The target is a glutathione S-transferase from Rhodospirillales: MAQHQKPVLVIGDKNYSSWSMRPWIAMTAGGIDFEETHVKLRTEETKATILRHSPSGTVPALKLGDVVVPESLAICEWAAENSKTGPLLPVDSVARAACRAASAEMHSGFATLRKECPMDILARETCHPISDACRSDIARIEALWENCRHHFGAGGPYLFGHFTIADAMFAPVVSRFITYGVHLLPESADYVAAASHHPAYQAWVAGAKLQVETGI

The starting design is a 91-residue minibinder: GKLRLSHRNILRGYRAIRRHGLDPNKLKEKIGLSDENFKKVLDFVKEFDAQGYKSADYFKEQIKKFKEKNKDDPELKKIKVDDDDDDDRYR

Co-folded model of the target and the binder:
Amino acid sequence: MAQHQKPVLVIGDKNYSSWSMRPWIAMTAGGIDFEETHVKLRTEETKATILRHSPSGTVPALKLGDVVVPESLAICEWAAENSKTGPLLPVDSVARAACRAASAEMHSGFATLRKECPMDILARETCHPISDACRSDIARIEALWENCRHHFGAGGPYLFGHFTIADAMFAPVVSRFITYGVHLLPESADYVAAASHHPAYQAWVAGAKLQVETGI
Amino acid sequence: GKLRLSHRNILRGYRAIRRHGLDPNKLKEKIGLSDENFKKVLDFVKEFDAQGYKSADYFKEQIKKFKEKNKDDPELKKIKVDDDDDDDRYR
């Protein structure tokens, strides 16, 4: 039975919300026709507002009729299954396993980078100090990106050649590297340039700008 | 709704004013401070930010000192100093 209503993605503030960015970019890159509901994350009413939309009390959350799907990676997987613009996962099963592994590592890790280089997509902060632990997170990300691109990146500028959910999962890292002027290996800098120029990434940034201009 | 009166929202608000052209009156309205205390807070953050970029942990230590200097002010003593990042708080 075809659904009557469009999917609705419940998201936090675009300038500050890394977890919401991931499925939004995947669904946008996949050409999926969806509505978004913005929850402002910095107010005393935030939790109550989230609970009206998402029983888990979390964002992002995808509403599919009466069913609510939480968890950024789960929503990205749904986007891959429902893409209108082509595959968001590699067709080859080995590449697809590697894509999911990279996505899962990003989903579960890199806490020091996230703490020391917080999301602020519209900001530029050169000379930002980072700890050795943060440099270790960055080094692991660069190694992971190089491994993906070396083994599976032929034919395009993204981690697996064409744009996949792994690129969506790492889009917040791309933003953090740009905001804080992180020194990167040349191959990583090339990836950051390609990923940040993707139309879905640019659309998120434009949305962040509009949100900041119309309210804090 | 009103922004939580926290050190994190104060710093982000000032940076939105300086970097992105946010109207300071919108920030004042959202944070809910009196004109006098809003000016005092903005002057403090401006002075902090003029020292060059420093981590959020360093700003926490400076705002604690600011609160101690203003401990008798009923608005300023309410400034929350917490470690919760809104990005990770509701993930």

The binder's opening loop and first helix lie against target Y16, R42 to E44, and a patch around D120 and E125. Its acidic tail reaches target S18, W19, R114 and R176. Every structure here, and every gain, loss or tie, is a computed estimate rather than a measurement.

Each step edits the template, the best design so far, and only improvements carry forward. Edited positions always belong to the binder.

## Step 1: L22N

Loop residue L22 rests against target I216. With L22N, the variant is predicted to bind less strongly than the template. No reliable pose emerges, but polar asparagine is probably a poorer partner for isoleucine.

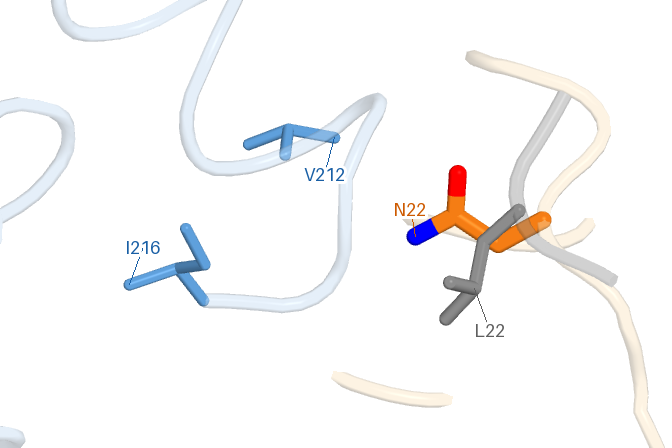
L22N near target V212 and I216, with the old side chain gray, the new one orange and target residues blue. Each close-up shows one of several predicted models, with close polar atoms joined by dashes; the description keeps to bonds found in a majority of the models.

## Step 2: R12H

R12, in the first helix, lies against target Y16. Compared with the template, the R12H variant is predicted to bind far tighter, and it takes over as template.

Histidine keeps the Y16 contact, and also touches and hydrogen-bonds to target R42. A compact, mostly neutral ring probably suits that neighbor better than a second positive charge. Binder R18 gains a salt bridge to target E125, and binder H20 a hydrogen bond to D120, though binder R4 and N9 lose some bonds to the target backbone.

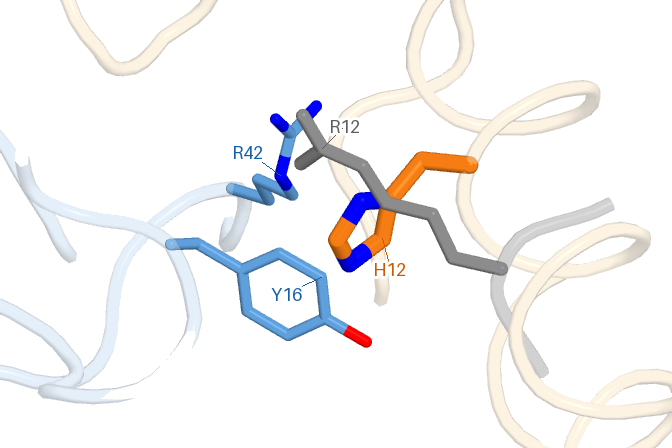
R12H with target Y16 and R42.

## Step 3: H20Y

H20 hydrogen-bonds to target D120 and nestles against L122 and A123. H20Y hurts predicted binding badly.

Tyrosine still bonds to D120 and reaches target V212 and the A123 backbone, but binder H12 loses target Y16. The larger ring may nudge the helix out of place.

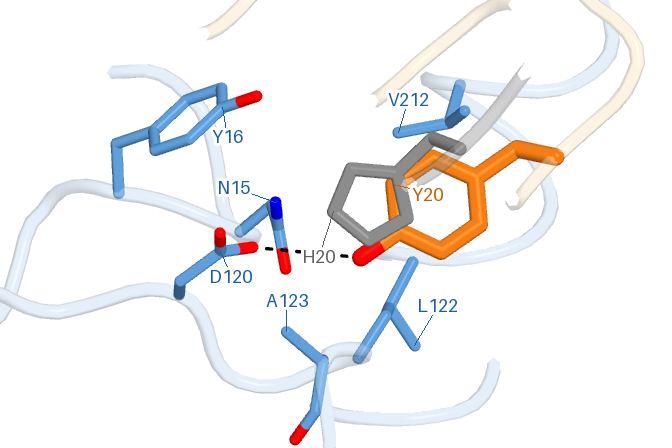
H20Y among target D120, L122, A123 and V212.

## Step 4: D86I

In the tail, D86 touches target R42 and hydrogen-bonds to its backbone. D86I is a large loss for predicted binding.

Isoleucine contacts target L41 and R42, but the hydrogen bond disappears, the pose shifts, and binder H20 leaves target D120. Hydrophobic contact seems a poor substitute for an acid here.

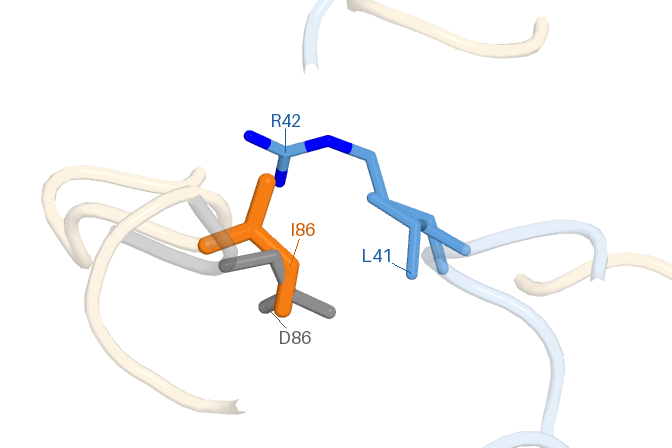
D86I beside target L41 and R42.

## Step 5: K2P

K2 makes a backbone-to-backbone hydrogen bond with target E44. Once K2P is in the sequence, predicted affinity is far lower. The model finds no convincing pose, and the contacts do not reveal why.

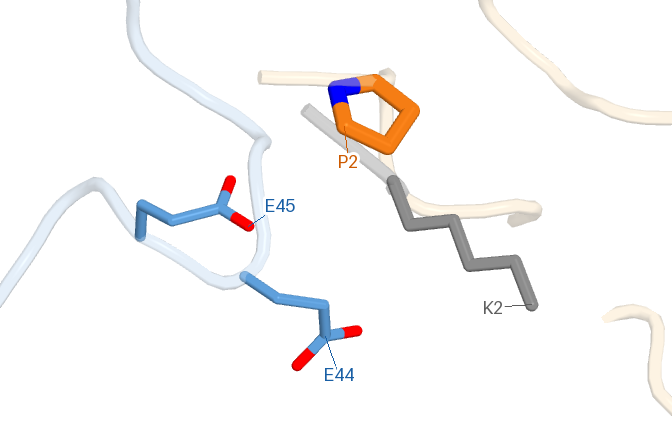
K2P next to target E44 and E45.

## Step 6: R19H

R19, on the first helix, forms salt bridges with target D120 and E125 and touches A123. The R19H variant is predicted to bind much less strongly than the template, and its placement is uncertain. Histidine likely lacks the reach and charge to span both acids.

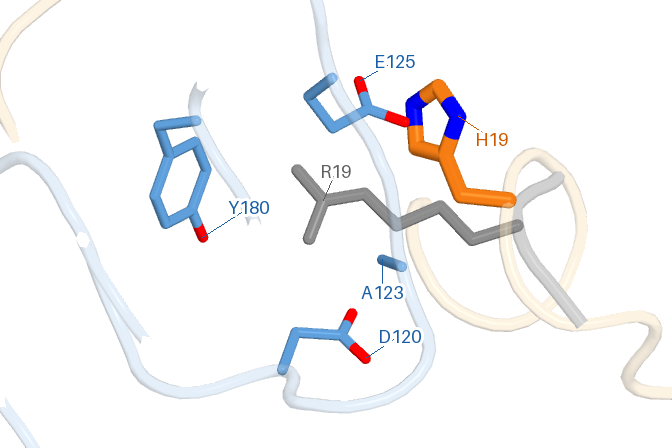
R19H laid onto the earlier pose, with target D120, A123 and E125.

## Step 7: D86M

D86M puts a flexible, nonpolar chain in place of the aspartate bonded to the target R42 backbone. Against the template, the variant is expected to bind far more weakly. There is no dependable pose, but like isoleucine, methionine cannot hydrogen-bond as an acid does.

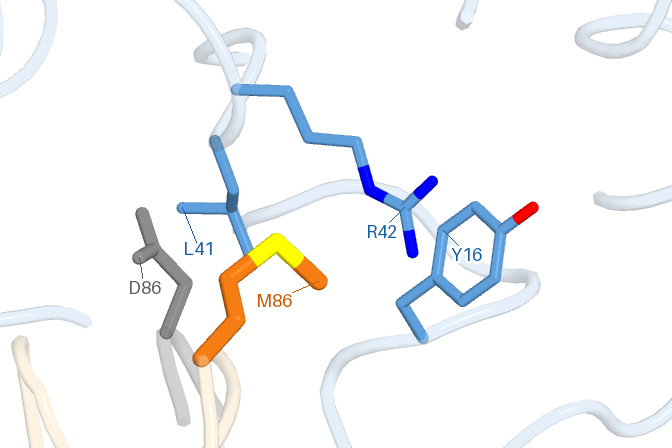
D86M near target Y16, L41 and R42.

## Step 8: R15N

R15, in the first helix, only grazes target P118. R15N sharply hurts predicted binding and leaves the pose unresolved. So slight a contact does not explain this, although asparagine generally favors helices less than arginine does.

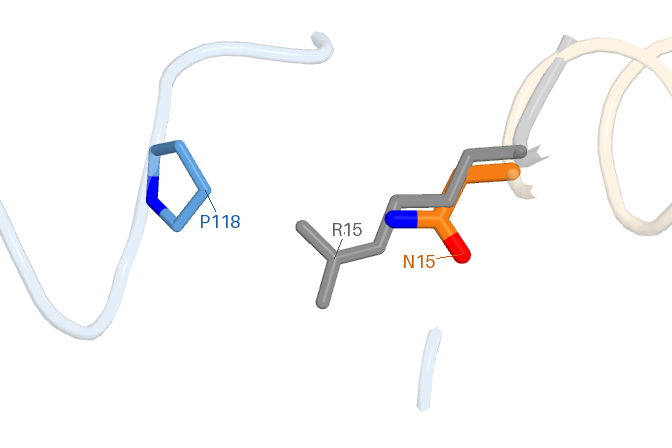
R15N laid onto the earlier pose, near target P118.

## Step 9: R19K, D87L and Y90F

R19 bridges target D120 and E125. D87 touches target S17, hydrogen-bonds with S18 and W19, and pairs with R176. Y90 lies against target T46, K47 and I50, its backbone bonded to V59.

Together, R19K, D87L and Y90F are a heavy predicted loss, with no trustworthy pose. This variant alone cannot assign the blame.

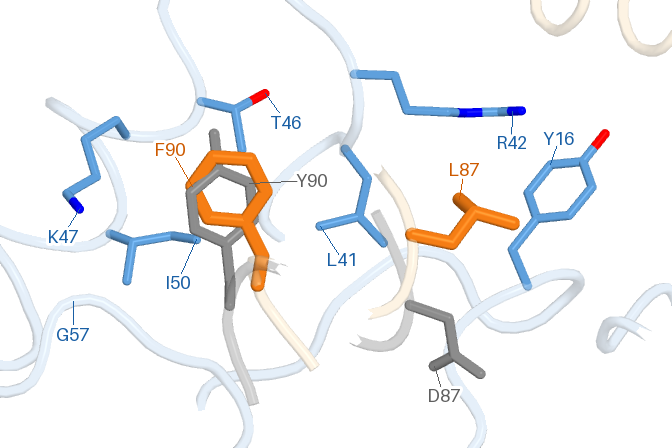
Y90F and D87L, with target residues including L41, R42, T46 and I50.

## Step 10: D87L

Now only D87 changes, in its polar niche by target S18 and R176. With D87L in place, computed affinity is far lower, and the pose is again unclear. Leucine can form neither side-chain hydrogen bonds nor a salt bridge, so this edit could be enough to explain step 9.

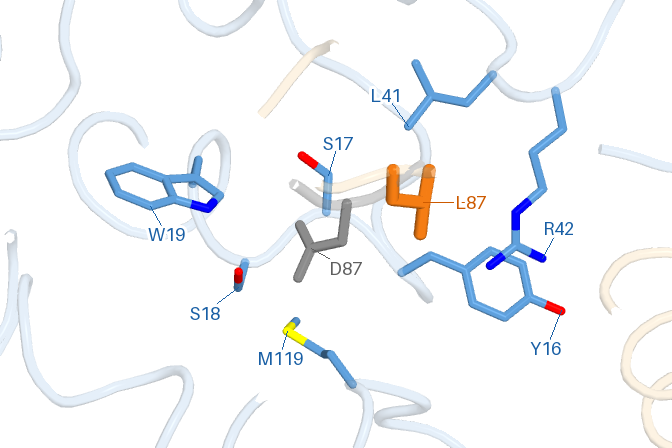
D87L near target S17, S18 and W19.

## Step 11: K2P, S55H and D86E

K2 bonds to target E44 through its backbone, S55 has no consistent target contact, and D86 bonds to the target R42 backbone. With K2P, S55H and D86E, the variant is predicted to bind more strongly than the template, and replaces it.

P2 keeps the E44 bond, and H55 still has no regular partner. E86 keeps the R42 bond and reaches target L41, while binder D85 loses a salt bridge to R42. Retaining an acid at 86 may help, but no single edit can take the credit. K2P scored poorly alone, so its effect apparently depends on context.

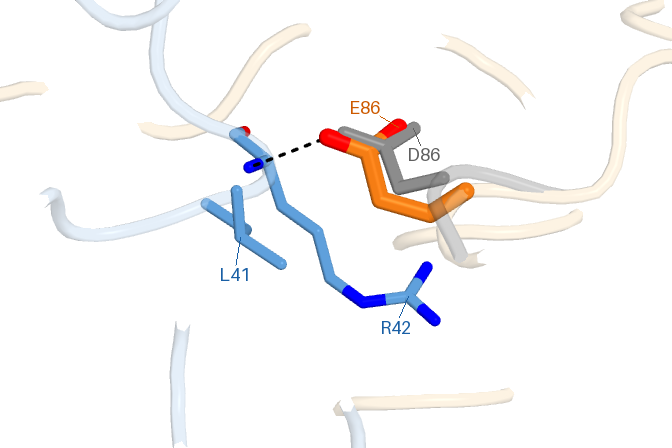
D86E beside target L41 and R42.

## Step 12: Y53D

Loop residue Y53 lies across target E116, P129, I130 and S131. The Y53D variant is predicted to bind tighter than the template, and is carried forward.

Aspartate touches target E116, P118 and H128, while neighboring binder K54 picks up I130 and S131. The smaller side chain may let this loop settle more comfortably.

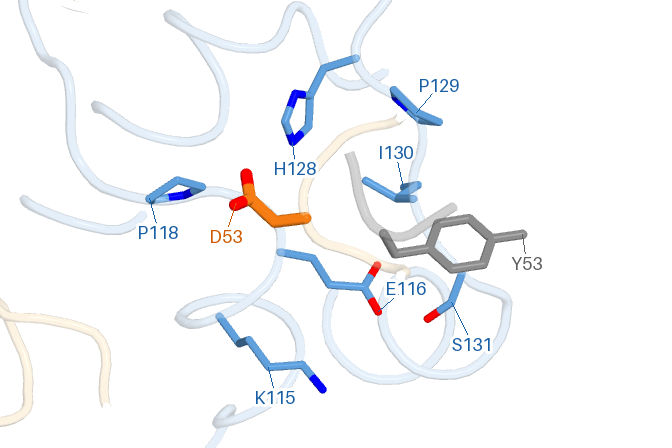
Y53D with target E116, P118 and H128 to S131.

## Step 13: R4V, R19K and Y90T

R4 touches target T43 and E44, its backbone bonded to R42. R19 holds target D120 and E125, and Y90 covers T46, K47 and I50. Combining R4V, R19K and Y90T greatly hurts predicted binding.

No firm pose is found. All three edits shrink a contacting side chain, and their effects cannot be separated.

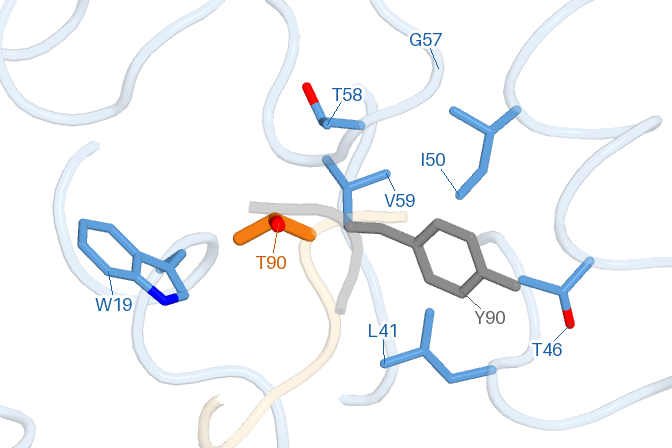
Y90T near target T46, I50 and V59.

## Step 14: Y90D

This time Y90, with its ring against target T46, K47 and I50, changes alone. Y90D is a major loss for predicted binding.

Aspartate abandons that patch and the V59 backbone bond, hydrogen-bonding to target S18 instead. The pose moves, and binder E86 loses target R42. The ring probably helps hold the tail in position.

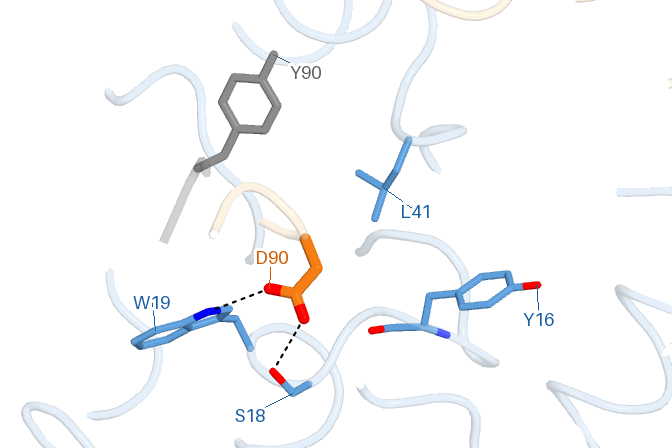
Y90D with the old binder laid onto the new pose, near target S18 and W19.

## Step 15: N9W, H20F and D88L

N9 hydrogen-bonds to target R42, H20 to D120, and D88 to W19. D88 also pairs with target R114. Once N9W, H20F and D88L are in, expected affinity is much lower.

The pose is uncertain. Trading three polar partners for hydrophobic ones is a plausible cause, with no individual culprit established.

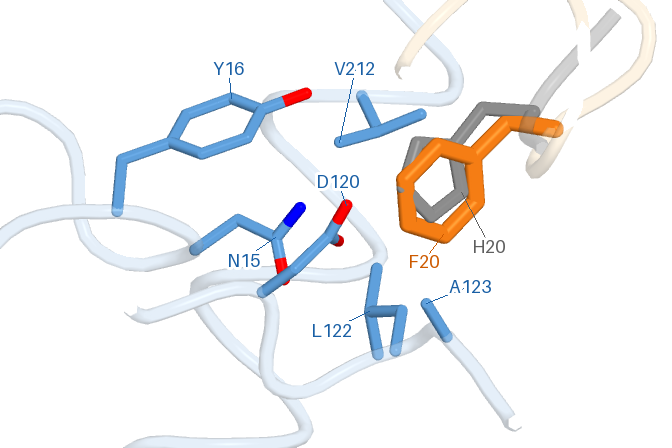
H20F laid onto the earlier pose, among target D120, L122, A123 and V212.

## Step 16: R19Y

R19Y puts an aromatic ring where arginine bridges target D120 and E125. The variant is predicted to bind far less strongly than the template.

Tyrosine finds no lasting contact, and the binder shifts. Binder R15 picks up target E125, but binder R18 and H20 lose their bonds to the acids. As with histidine, the missing positive charge is the likely problem.

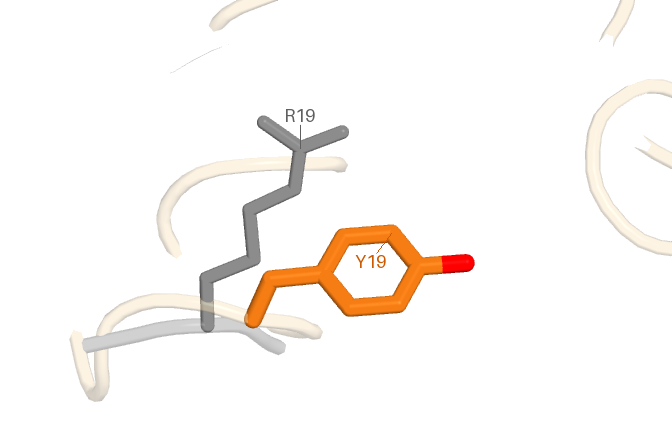
R19Y with the old binder laid onto the new pose and no target residue close enough to draw.

## Step 17: D53F

D53 touches target E116, P118 and H128. Set against the template, the D53F variant is predicted to bind more weakly. Phenylalanine keeps only E116. Like the original tyrosine, it may be too bulky for this loop.

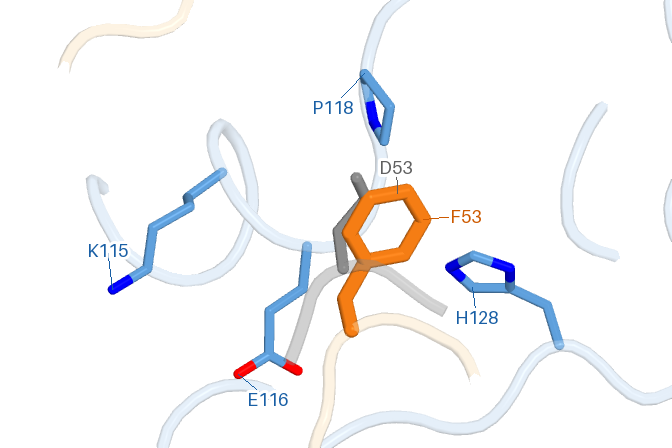
D53F near target E116, P118 and H128.

## What this target wants

The best design is the one from step 12. It carries K2P, R12H, Y53D, S55H and D86E, has a confidently modelled interface, and is predicted to bind far better than the start: GPLRLSHRNILHGYRAIRRHGLDPNKLKEKIGLSDENFKKVLDFVKEFDAQGDKHADYFKEQIKKFKEKNKDDPELKKIKVDDDDEDDRYR

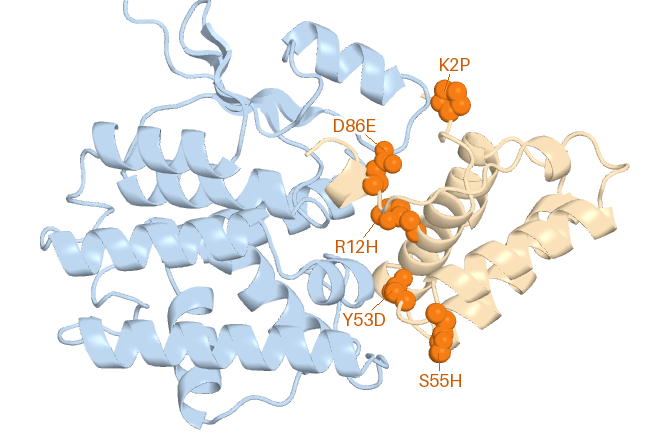
The final complex, with the target pale blue, the binder pale orange and the changed side chains as orange spheres.

On the binder's first helix, the predictions favor histidine at 12 against target Y16 and R42, arginine at 19 between D120 and E125, and histidine at 20 beside D120 and L122. They also favor keeping R15 and L22, and prefer aspartate to an aromatic ring at 53.

In the tail, they favor an acid at 86 by target R42, aspartate at 87 for S18 and R176, and tyrosine at 90 against T46, K47 and I50. Binder R4, N9 and D88 also hold the interface, though none was changed alone.

The main things to avoid, by these estimates, are replacing the tail's acids with hydrophobic side chains, removing the charge at 19, and putting a small acid in place of the ring at 90.